# Fitting a minibinder to a strand edge on a Streptomyces dioxygenase

An exposed strand edge poses two chemical demands at once: its backbone offers hydrogen bonds that need a well-aligned partner, while the greasy and charged side chains around it need neighbours of suitable size and polarity. Here that edge belongs to an Fe2OG dioxygenase domain-containing protein from Streptomyces, and it is flanked by loops and the end of a helix.

Target sequence: MKKVTYSTTIDGRHIHVLDDVLDERQIADIGDRFTRASFIRDESDGPGKEHVRTFNTDLELADFEGTPVAERAKSAVDSFFPERKLSLYRAHCNLTVYGDMGFPHQDCASDRDDVTALLFANAEWRTEWGGELTFFNAADDAVYVVTPRPGRLLVFEGAVPHRVGIPLRACYEPRLTLACKFKTPGTWR

Starting minibinder, 65 residues: MTSEEIMQEHKSMFKNGLIEADDVVESDGDRYKIISAGKFYLLEVLNLDTNEEYLYILPKADVDR

Folding the sequences together gives this model.
């Protein structure tokens, strides 16, 4: 059963933070899965920002759909946006380490109804390690931040500007986030 | 090769002393760097021909065993 820890709106768009949506074994299994992955530094935050890239590994949707994590992500998205009838179109894990950077960006254009479900996939995270995901309003002010926590699931509208979290100098462990991208059928693209 | 096969090959190179933590080693067109990172080693690989960068997570428990 999903538990909403926090909810907020930014310029009329929703962000939901859920804890206790996966058990300890499921959280450990996610982290273990990515110890077998090959990450490549090819993820870009969009046009004009290709000069800085982060490590990424894409999941095959046929292999990912039907897993407990995929089902939890889909269930959460449908619960908050039942009228949109969203479908998963991409699942990928981002890896950031101290010294990386990213740019503020949107996962979709402002006139789209896409939703992102993002899982913090580390089995351990300490607050002093940083790595907070930062959300911005239309005036480019940082107005909401989310601390990584094992098994924490964010569900947010893709048009909300945000910037990837980067571990601070005290953290040598990689920060792992599994992003599941959902779009409305019949909308492009 | 599969990701598991790649990981196992690099893990073997580390255990056999062919590369060491915090060393930068060039071999067969690749540059390797292993970083000690909490419960993990991170194996960074730069392909010198393509400039593609790869990263593998190696649990210390699996390497030190």
């Amino acid at each position: 059963m999903k538990k909403v820890t926090y909810s907020t709106t930014i310029d009329g768009r929703h962000i939901h933070v859920l804890d206790d949506v996966l058990d300890e074994r499921q959280i450990a299994d996610i982290g273990d899965r990515f110890t077998r992955a090959s990450f490549i530094r090819d993820e870009s935050d969009g046009p004009g920002k290709e000069h800085v890239r982060t490590f990424n590994t894409d999941l095959e949707l046929a292999d990912f759909e039907g897993t407990p994590v995929a089902e939890r992500a889909k269930s959460a998205v449908d619960s908050f946006f039942p009228e949109r009838k969203l479908s998963l179109y991409r699942a990928h894990c981002n890896l950031t380490v101290y010294g990386d950077m990213g740019f503020p960006h949107q996962d979709c254009a402002s006139d789209r109804d896409d939703v992102t479900a993002l899982l913090f996939a580390n089995a351990e995270w300490r607050t002093e390690w940083g790595g907070e995901l930062t959300f911005f309003n239309a005036a480019d002010d940082a107005v909401y931040v989310v601390t990584p926590r094992p098994g924490r699931l964010l569900v947010f509208e893709g048009a909300v500007p945000h910037r990837v979290g980067i571990p601070l100098r005290a953290c040598y462990e990689p920060r792992l986030t599994l992003a599941c991208k959902f779009k409305t059928p019949g909308t492009w693209r | 090769m599969t990701s598991e096969e790649i990981m196992q090959e690099h893990k073997s190179m580390f255990k056999n002393g062919l590369i060491e933590a915090d060393d930068v080693v060039e071999s067969d067109g690749d540059r390797y760097k292993i970083i000690s990172a909490g419960k993990f080693y991170l194996l960074e690989v730069l392909n010198l021909d393509t400039n593609e960068e790869y990263l593998y997570i190696l649990p210390k428990a699996d390497v030190d065993r």

At the start, Glu53 and Leu55 in the binder's fourth strand pair with the backbone of target Arg41 and Phe39. All structures and mutation outcomes here come from computer predictions, not measurements.

## The binder's loop around position 40 and other surfaces

Problem: What does mutating binder methionine 13 to leucine and lysine 39 to glutamate do to predicted affinity?

Solution: It leaves it about the same, so the start remains the running best. Position 13, in the first helix, has no lasting target contact with either side chain. In the second strand, Lys39 forms a salt bridge with target Glu124 and a backbone hydrogen bond to target Glu173. Glu39 keeps neither, which suggests that these bonds are dispensable.

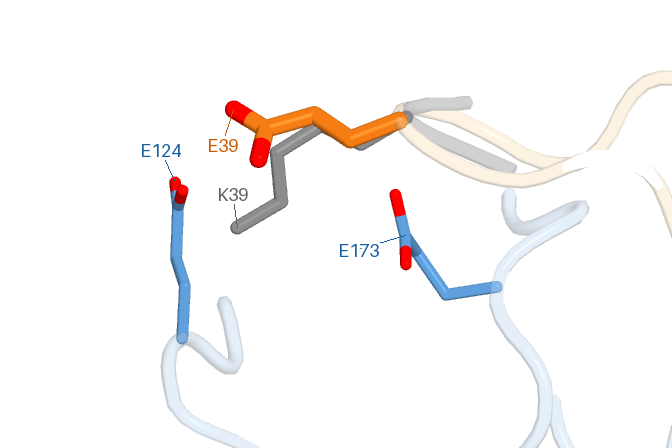
Binder lysine 39 to glutamate beside target Glu124 and Glu173, with the old side chain gray, the new one orange and target residues blue. These views use one predicted model apiece and draw its polar contacts as dashes; some don't hold up in repeat predictions, and the text doesn't count them.

Problem: Up, down or flat: where does modelled binding go with binder lysine 39 to histidine and glutamate 52 to isoleucine?

Solution: Flat, and neither mutation is kept. His39 gives up the salt bridge to target Glu124 but rests against target Glu173 and adds a hydrogen bond to it. In the fourth strand, Ile52 only grazes target Ile40, against which Glu52 packs. Gains and losses may cancel.

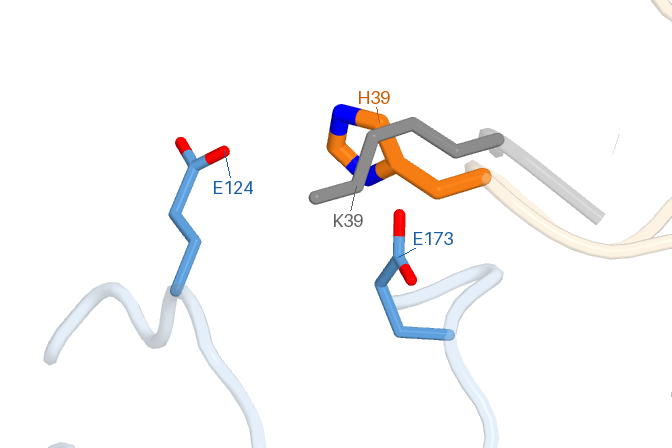
Binder lysine 39 to histidine, with target Glu124 and Glu173.

Problem: Is predicted binding diminished by binder glycine 38 to phenylalanine and phenylalanine 40 to histidine?

Solution: No, it is roughly unchanged, and the running best stands. Phe38, in the second strand, merely brushes target Tyr98 and Cys171, much as glycine brushes target Tyr172 and Glu173. In the binder's loop, His40 loses phenylalanine's contact with target Glu173. The binder shifts, and its first helix gains contacts without evident net benefit.

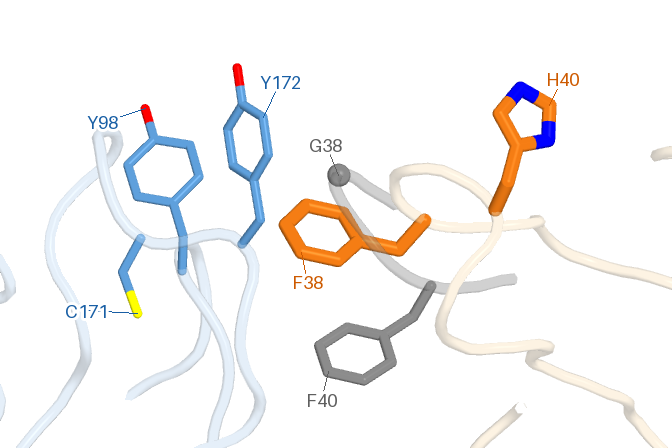
Binder glycine 38 to phenylalanine and phenylalanine 40 to histidine near target Tyr98, Cys171 and Tyr172, with the old binder laid onto the new pose.

Problem: Is the computed effect on affinity of binder serine 3 to glutamine plus phenylalanine 40 to histidine positive, negative or null?

Solution: Strongly positive, and this design becomes the running best. In the first helix, Ser3 touches target Ala37, whereas the longer Gln3 hydrogen-bonds to target Ser38. Binder position 40 trades target Glu173 for Tyr172. Binder Met7 also spreads onto target Ala37 and Ser38, and binder Lys11 bonds to the backbone of target Thr35. Better seating of helix and loop may explain the gain, but neither mutation can take sole credit.

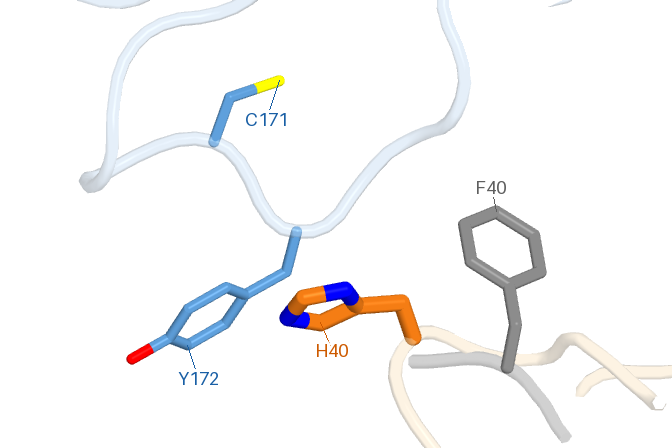
Binder phenylalanine 40 to histidine near target Cys171 and Tyr172, with the old binder laid onto the new pose.

Problem: What is the expected binding outcome of binder serine 27 to valine?

Solution: Improved binding is expected, and Val27 joins the running best. Neither residue makes steady contact with the target, so contacts do not explain the result. Valine generally suits strands and might stabilize the binder's first strand, where it sits.

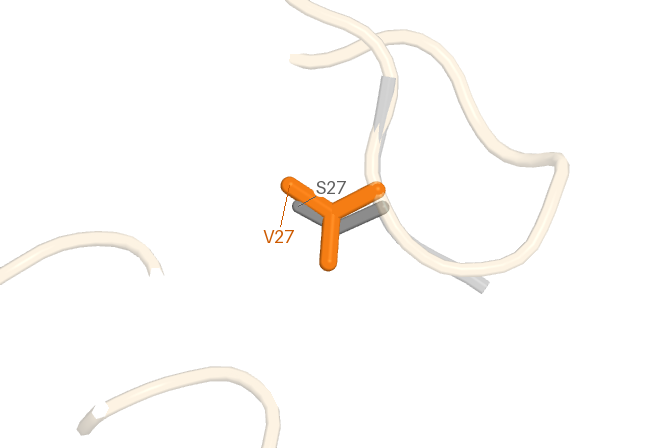
Binder serine 27 to valine, with no target residue near enough to draw.

## The pairing strand and the first helix

Problem: Suppose we mutate binder leucine 55 to alanine and tyrosine 56 to arginine. Is that a predicted upgrade for binding?

Solution: No, a large downgrade, and the design is set aside. In the running best, Leu55 pairs with target Phe39 and nestles against target Phe55 and Leu95, while Tyr56 lies against target Ser38. The mutant cannot be placed reliably on the target, so its contacts are unknown, and this design alone cannot single out either mutation.

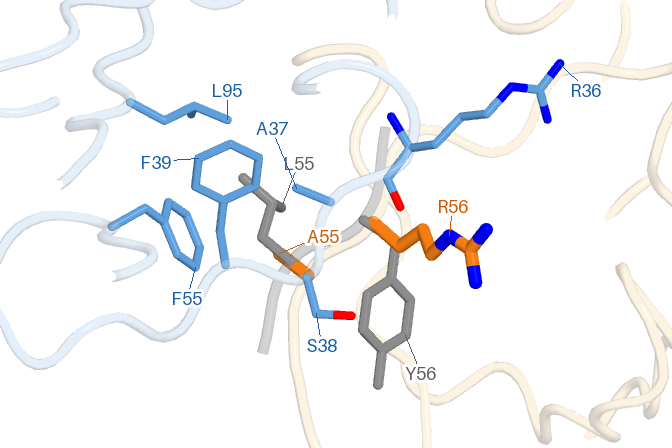
Binder leucine 55 to alanine and tyrosine 56 to arginine, with target Ser38, Phe39, Phe55 and Leu95 among the residues drawn.

Problem: What do binder leucine 55 to methionine and tyrosine 56 to glycine do to modelled affinity?

Solution: They reduce it sharply, and neither is kept. Again, no trustworthy arrangement of the complex emerges. Methionine remains greasy, but glycine removes the ring that meets target Ser38 and tends to loosen strands. That is a plausible cause, though the paired mutations leave it unproven.

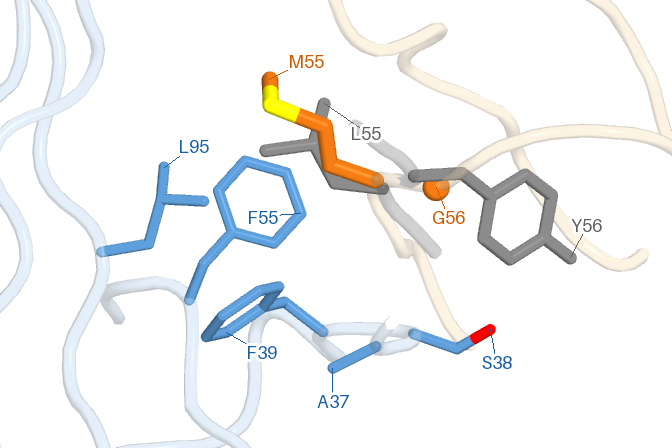
Binder leucine 55 to methionine and tyrosine 56 to glycine, with target Ala37, Ser38, Phe39, Phe55 and Leu95.

Problem: Does predicted binding go up, go down or stay flat with binder lysine 11 to asparagine?

Solution: Down, so the running best keeps lysine. Lys11 reaches from the first helix to hydrogen-bond with the backbone of target Thr35, near the end of a target helix. Asn11 makes no lasting contact, probably because it is too short to span the gap.

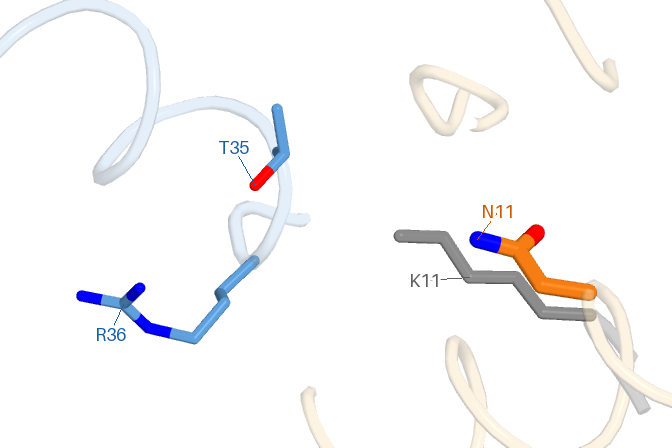
Binder lysine 11 to asparagine, with target Thr35 and Arg36.

Problem: Is computed binding diminished by binder methionine 7 to tyrosine?

Solution: Yes, greatly, and methionine stays. Flexible Met7 drapes from the first helix across target Arg36, Ala37 and Ser38. Tyr7 keeps only Arg36 of these, and although it gains a hydrogen bond to the backbone of target Thr35, binder Gln3 loses its bond to target Ser38. A rigid ring seems less able to follow this surface.

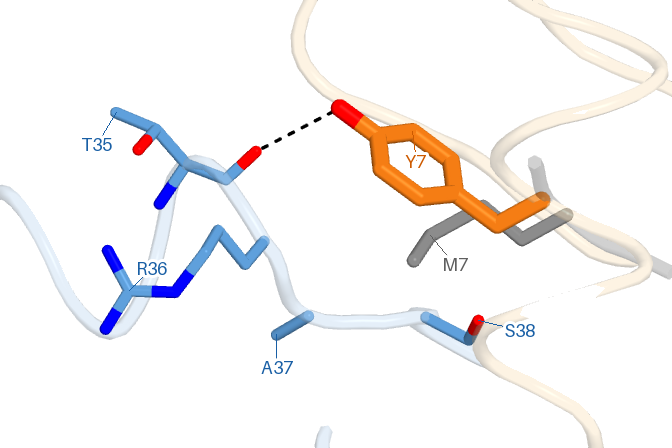
Binder methionine 7 to tyrosine, with target Thr35, Arg36, Ala37 and Ser38.

Problem: Is the effect of binder tyrosine 56 to leucine on predicted affinity positive, negative or null?

Solution: Strongly negative, so tyrosine is retained. Leu56 still touches target Ser38, but binder Met7 loses target Arg36, and binder Glu44 loses both its salt bridge with target Arg41 and its contact with target Phe55. Tyrosine may help position the wider interface, which would also fit the poor designs carrying arginine or glycine here.

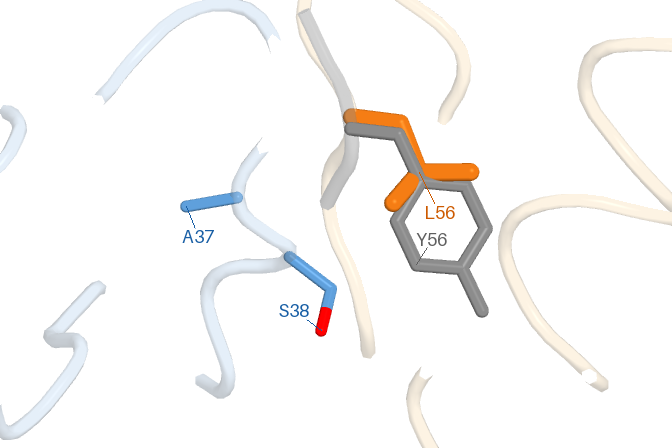
Binder tyrosine 56 to leucine, with target Ala37 and Ser38.

Problem: What binding outcome is expected from binder leucine 55 to alanine on its own?

Solution: Probably much improved binding, and this design becomes the running best. Ala55 keeps the backbone bond to target Phe39 and the contact with target Phe55, giving up target Leu95. Binder His40 now reaches target Val97, and binder Tyr41 settles against target Tyr172 and Glu173. A smaller side chain may let these surfaces close together. The earlier loss with this same alanine therefore points to its companion, Arg56.

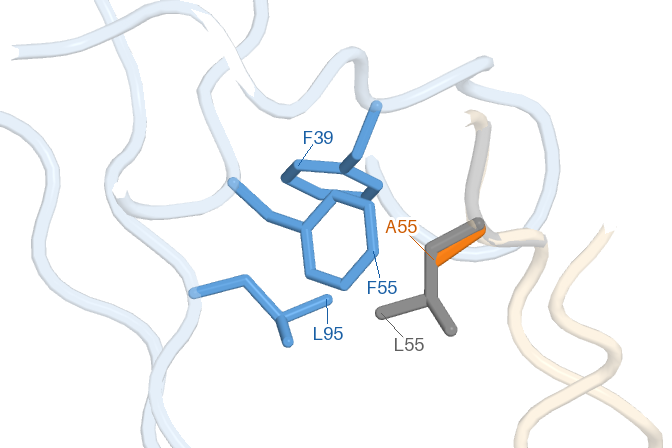
Binder leucine 55 to alanine, with target Phe39, Phe55 and Leu95.

## The target's Glu173 loop and strand edge

Problem: Suppose we mutate binder tyrosine 41 to valine. Is that an upgrade for modelled binding?

Solution: No, a steep downgrade, and the running best stands. From the third strand, Tyr41 lays its broad side chain against target Tyr172 and Glu173. Val41 holds neither. Valine suits a strand but apparently lacks the reach to meet this target loop.

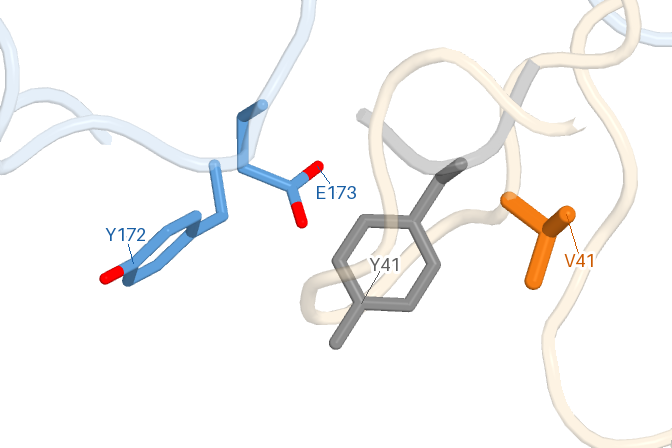
Binder tyrosine 41 to valine, with target Tyr172 and Glu173.

Problem: What does binder alanine 55 to tryptophan do to predicted affinity?

Solution: It reduces it greatly, so alanine stays. Trp55 keeps alanine's contacts and adds target Leu95 and Val97. However, binder Met7, Glu44 and Glu52 lose touch with target Ser38, Phe55 and Ile40, respectively. With alanine outranking both leucine and tryptophan, bulk here probably props the partners apart despite making more local contact.

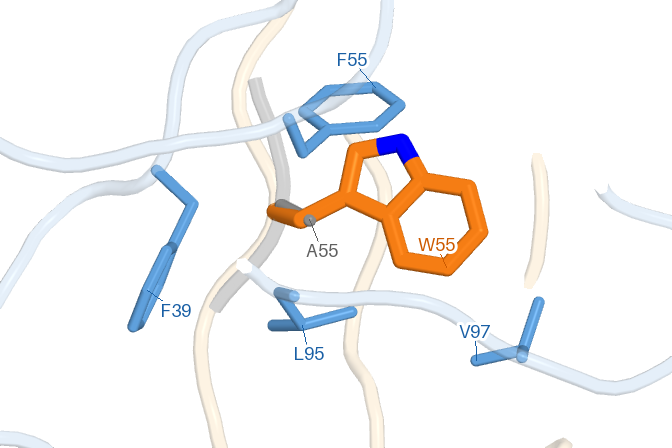
Binder alanine 55 to tryptophan, with target Phe39, Phe55, Leu95 and Val97.

Problem: Up, down or flat: how does binder lysine 60 to arginine move computed binding?

Solution: Flat, and lysine remains. Both residues form a salt bridge from the second helix to target Glu173, although arginine lacks lysine's packing there. Binder Tyr41 loses target Tyr172, while binder Ile57 gains target Phe34. Either positive side chain appears adequate.

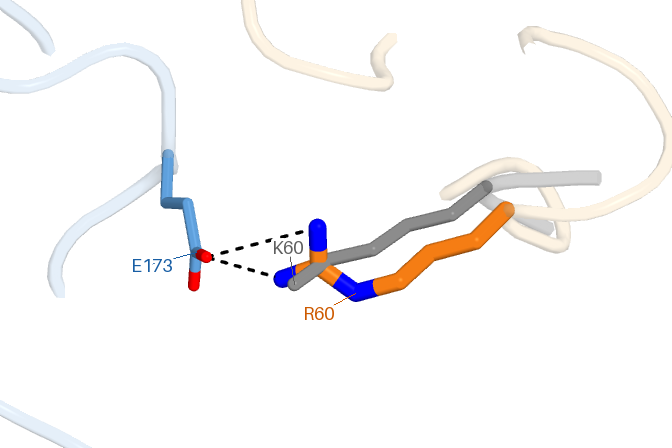
Binder lysine 60 to arginine, with target Glu173.

Problem: Is predicted binding diminished by binder lysine 11 to tyrosine and glutamate 53 to isoleucine?

Solution: Yes, diminished, and neither mutation is kept. Tyr11 loses the hydrogen bond to target Thr35. Ile53 preserves backbone pairing with target Arg41 and packing against target Arg41 and Phe55, but cannot form glutamate's salt bridge to that arginine. Binder Gln3, Met7 and Ile57 also shed contacts. The loss at position 11 echoes the asparagine design, though either mutation could contribute.

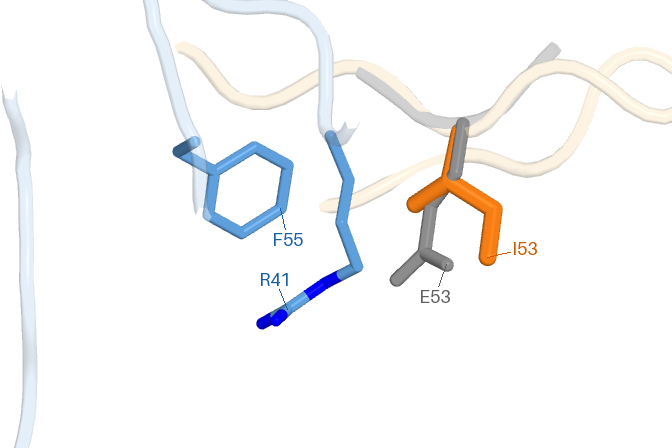
Binder glutamate 53 to isoleucine, with target Arg41 and Phe55.

## The whole interface

The best design overall carries serine 3 to glutamine, serine 27 to valine, phenylalanine 40 to histidine and leucine 55 to alanine. Its predicted binding is far better than that of the start, and its interface is modelled with confidence.

Final sequence: MTQEEIMQEHKSMFKNGLIEADDVVEVDGDRYKIISAGKHYLLEVLNLDTNEEYAYILPKADVDR

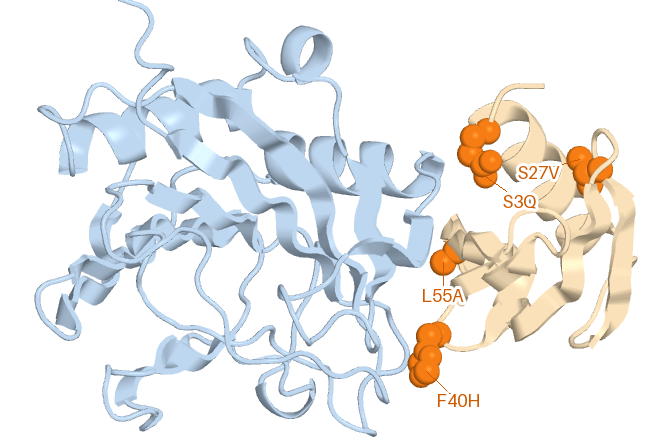
The final complex, with the target pale blue, the binder pale orange and side chains that differ from the start as orange spheres.

The predictions favor a binder strand that pairs with target Phe39 and Arg41, carrying a small side chain at position 55 and tyrosine at 56. Around it, greasy binder Leu42 and Ile57 cover target Leu95, Pro174 and Leu176, although neither is varied here.

In the binder's first helix, they favor flexible methionine at 7 and a long hydrogen-bond donor, lysine, at 11. Against the target's Tyr172 and Glu173, they favor the aromatic reach of binder Tyr41. Binder Gln3 and His40 are supported as a pair, and Val27 helps without steady target contact. Binder position 39 appears tolerant, and 60 accepts lysine or arginine.

The predictions argue against bulk at binder position 55, tyrosine at 7, a shorter side chain at 11, and removing the ring at 41 or 56. On this target, a new local contact seems to be worth little when it costs contacts across the rest of the interface.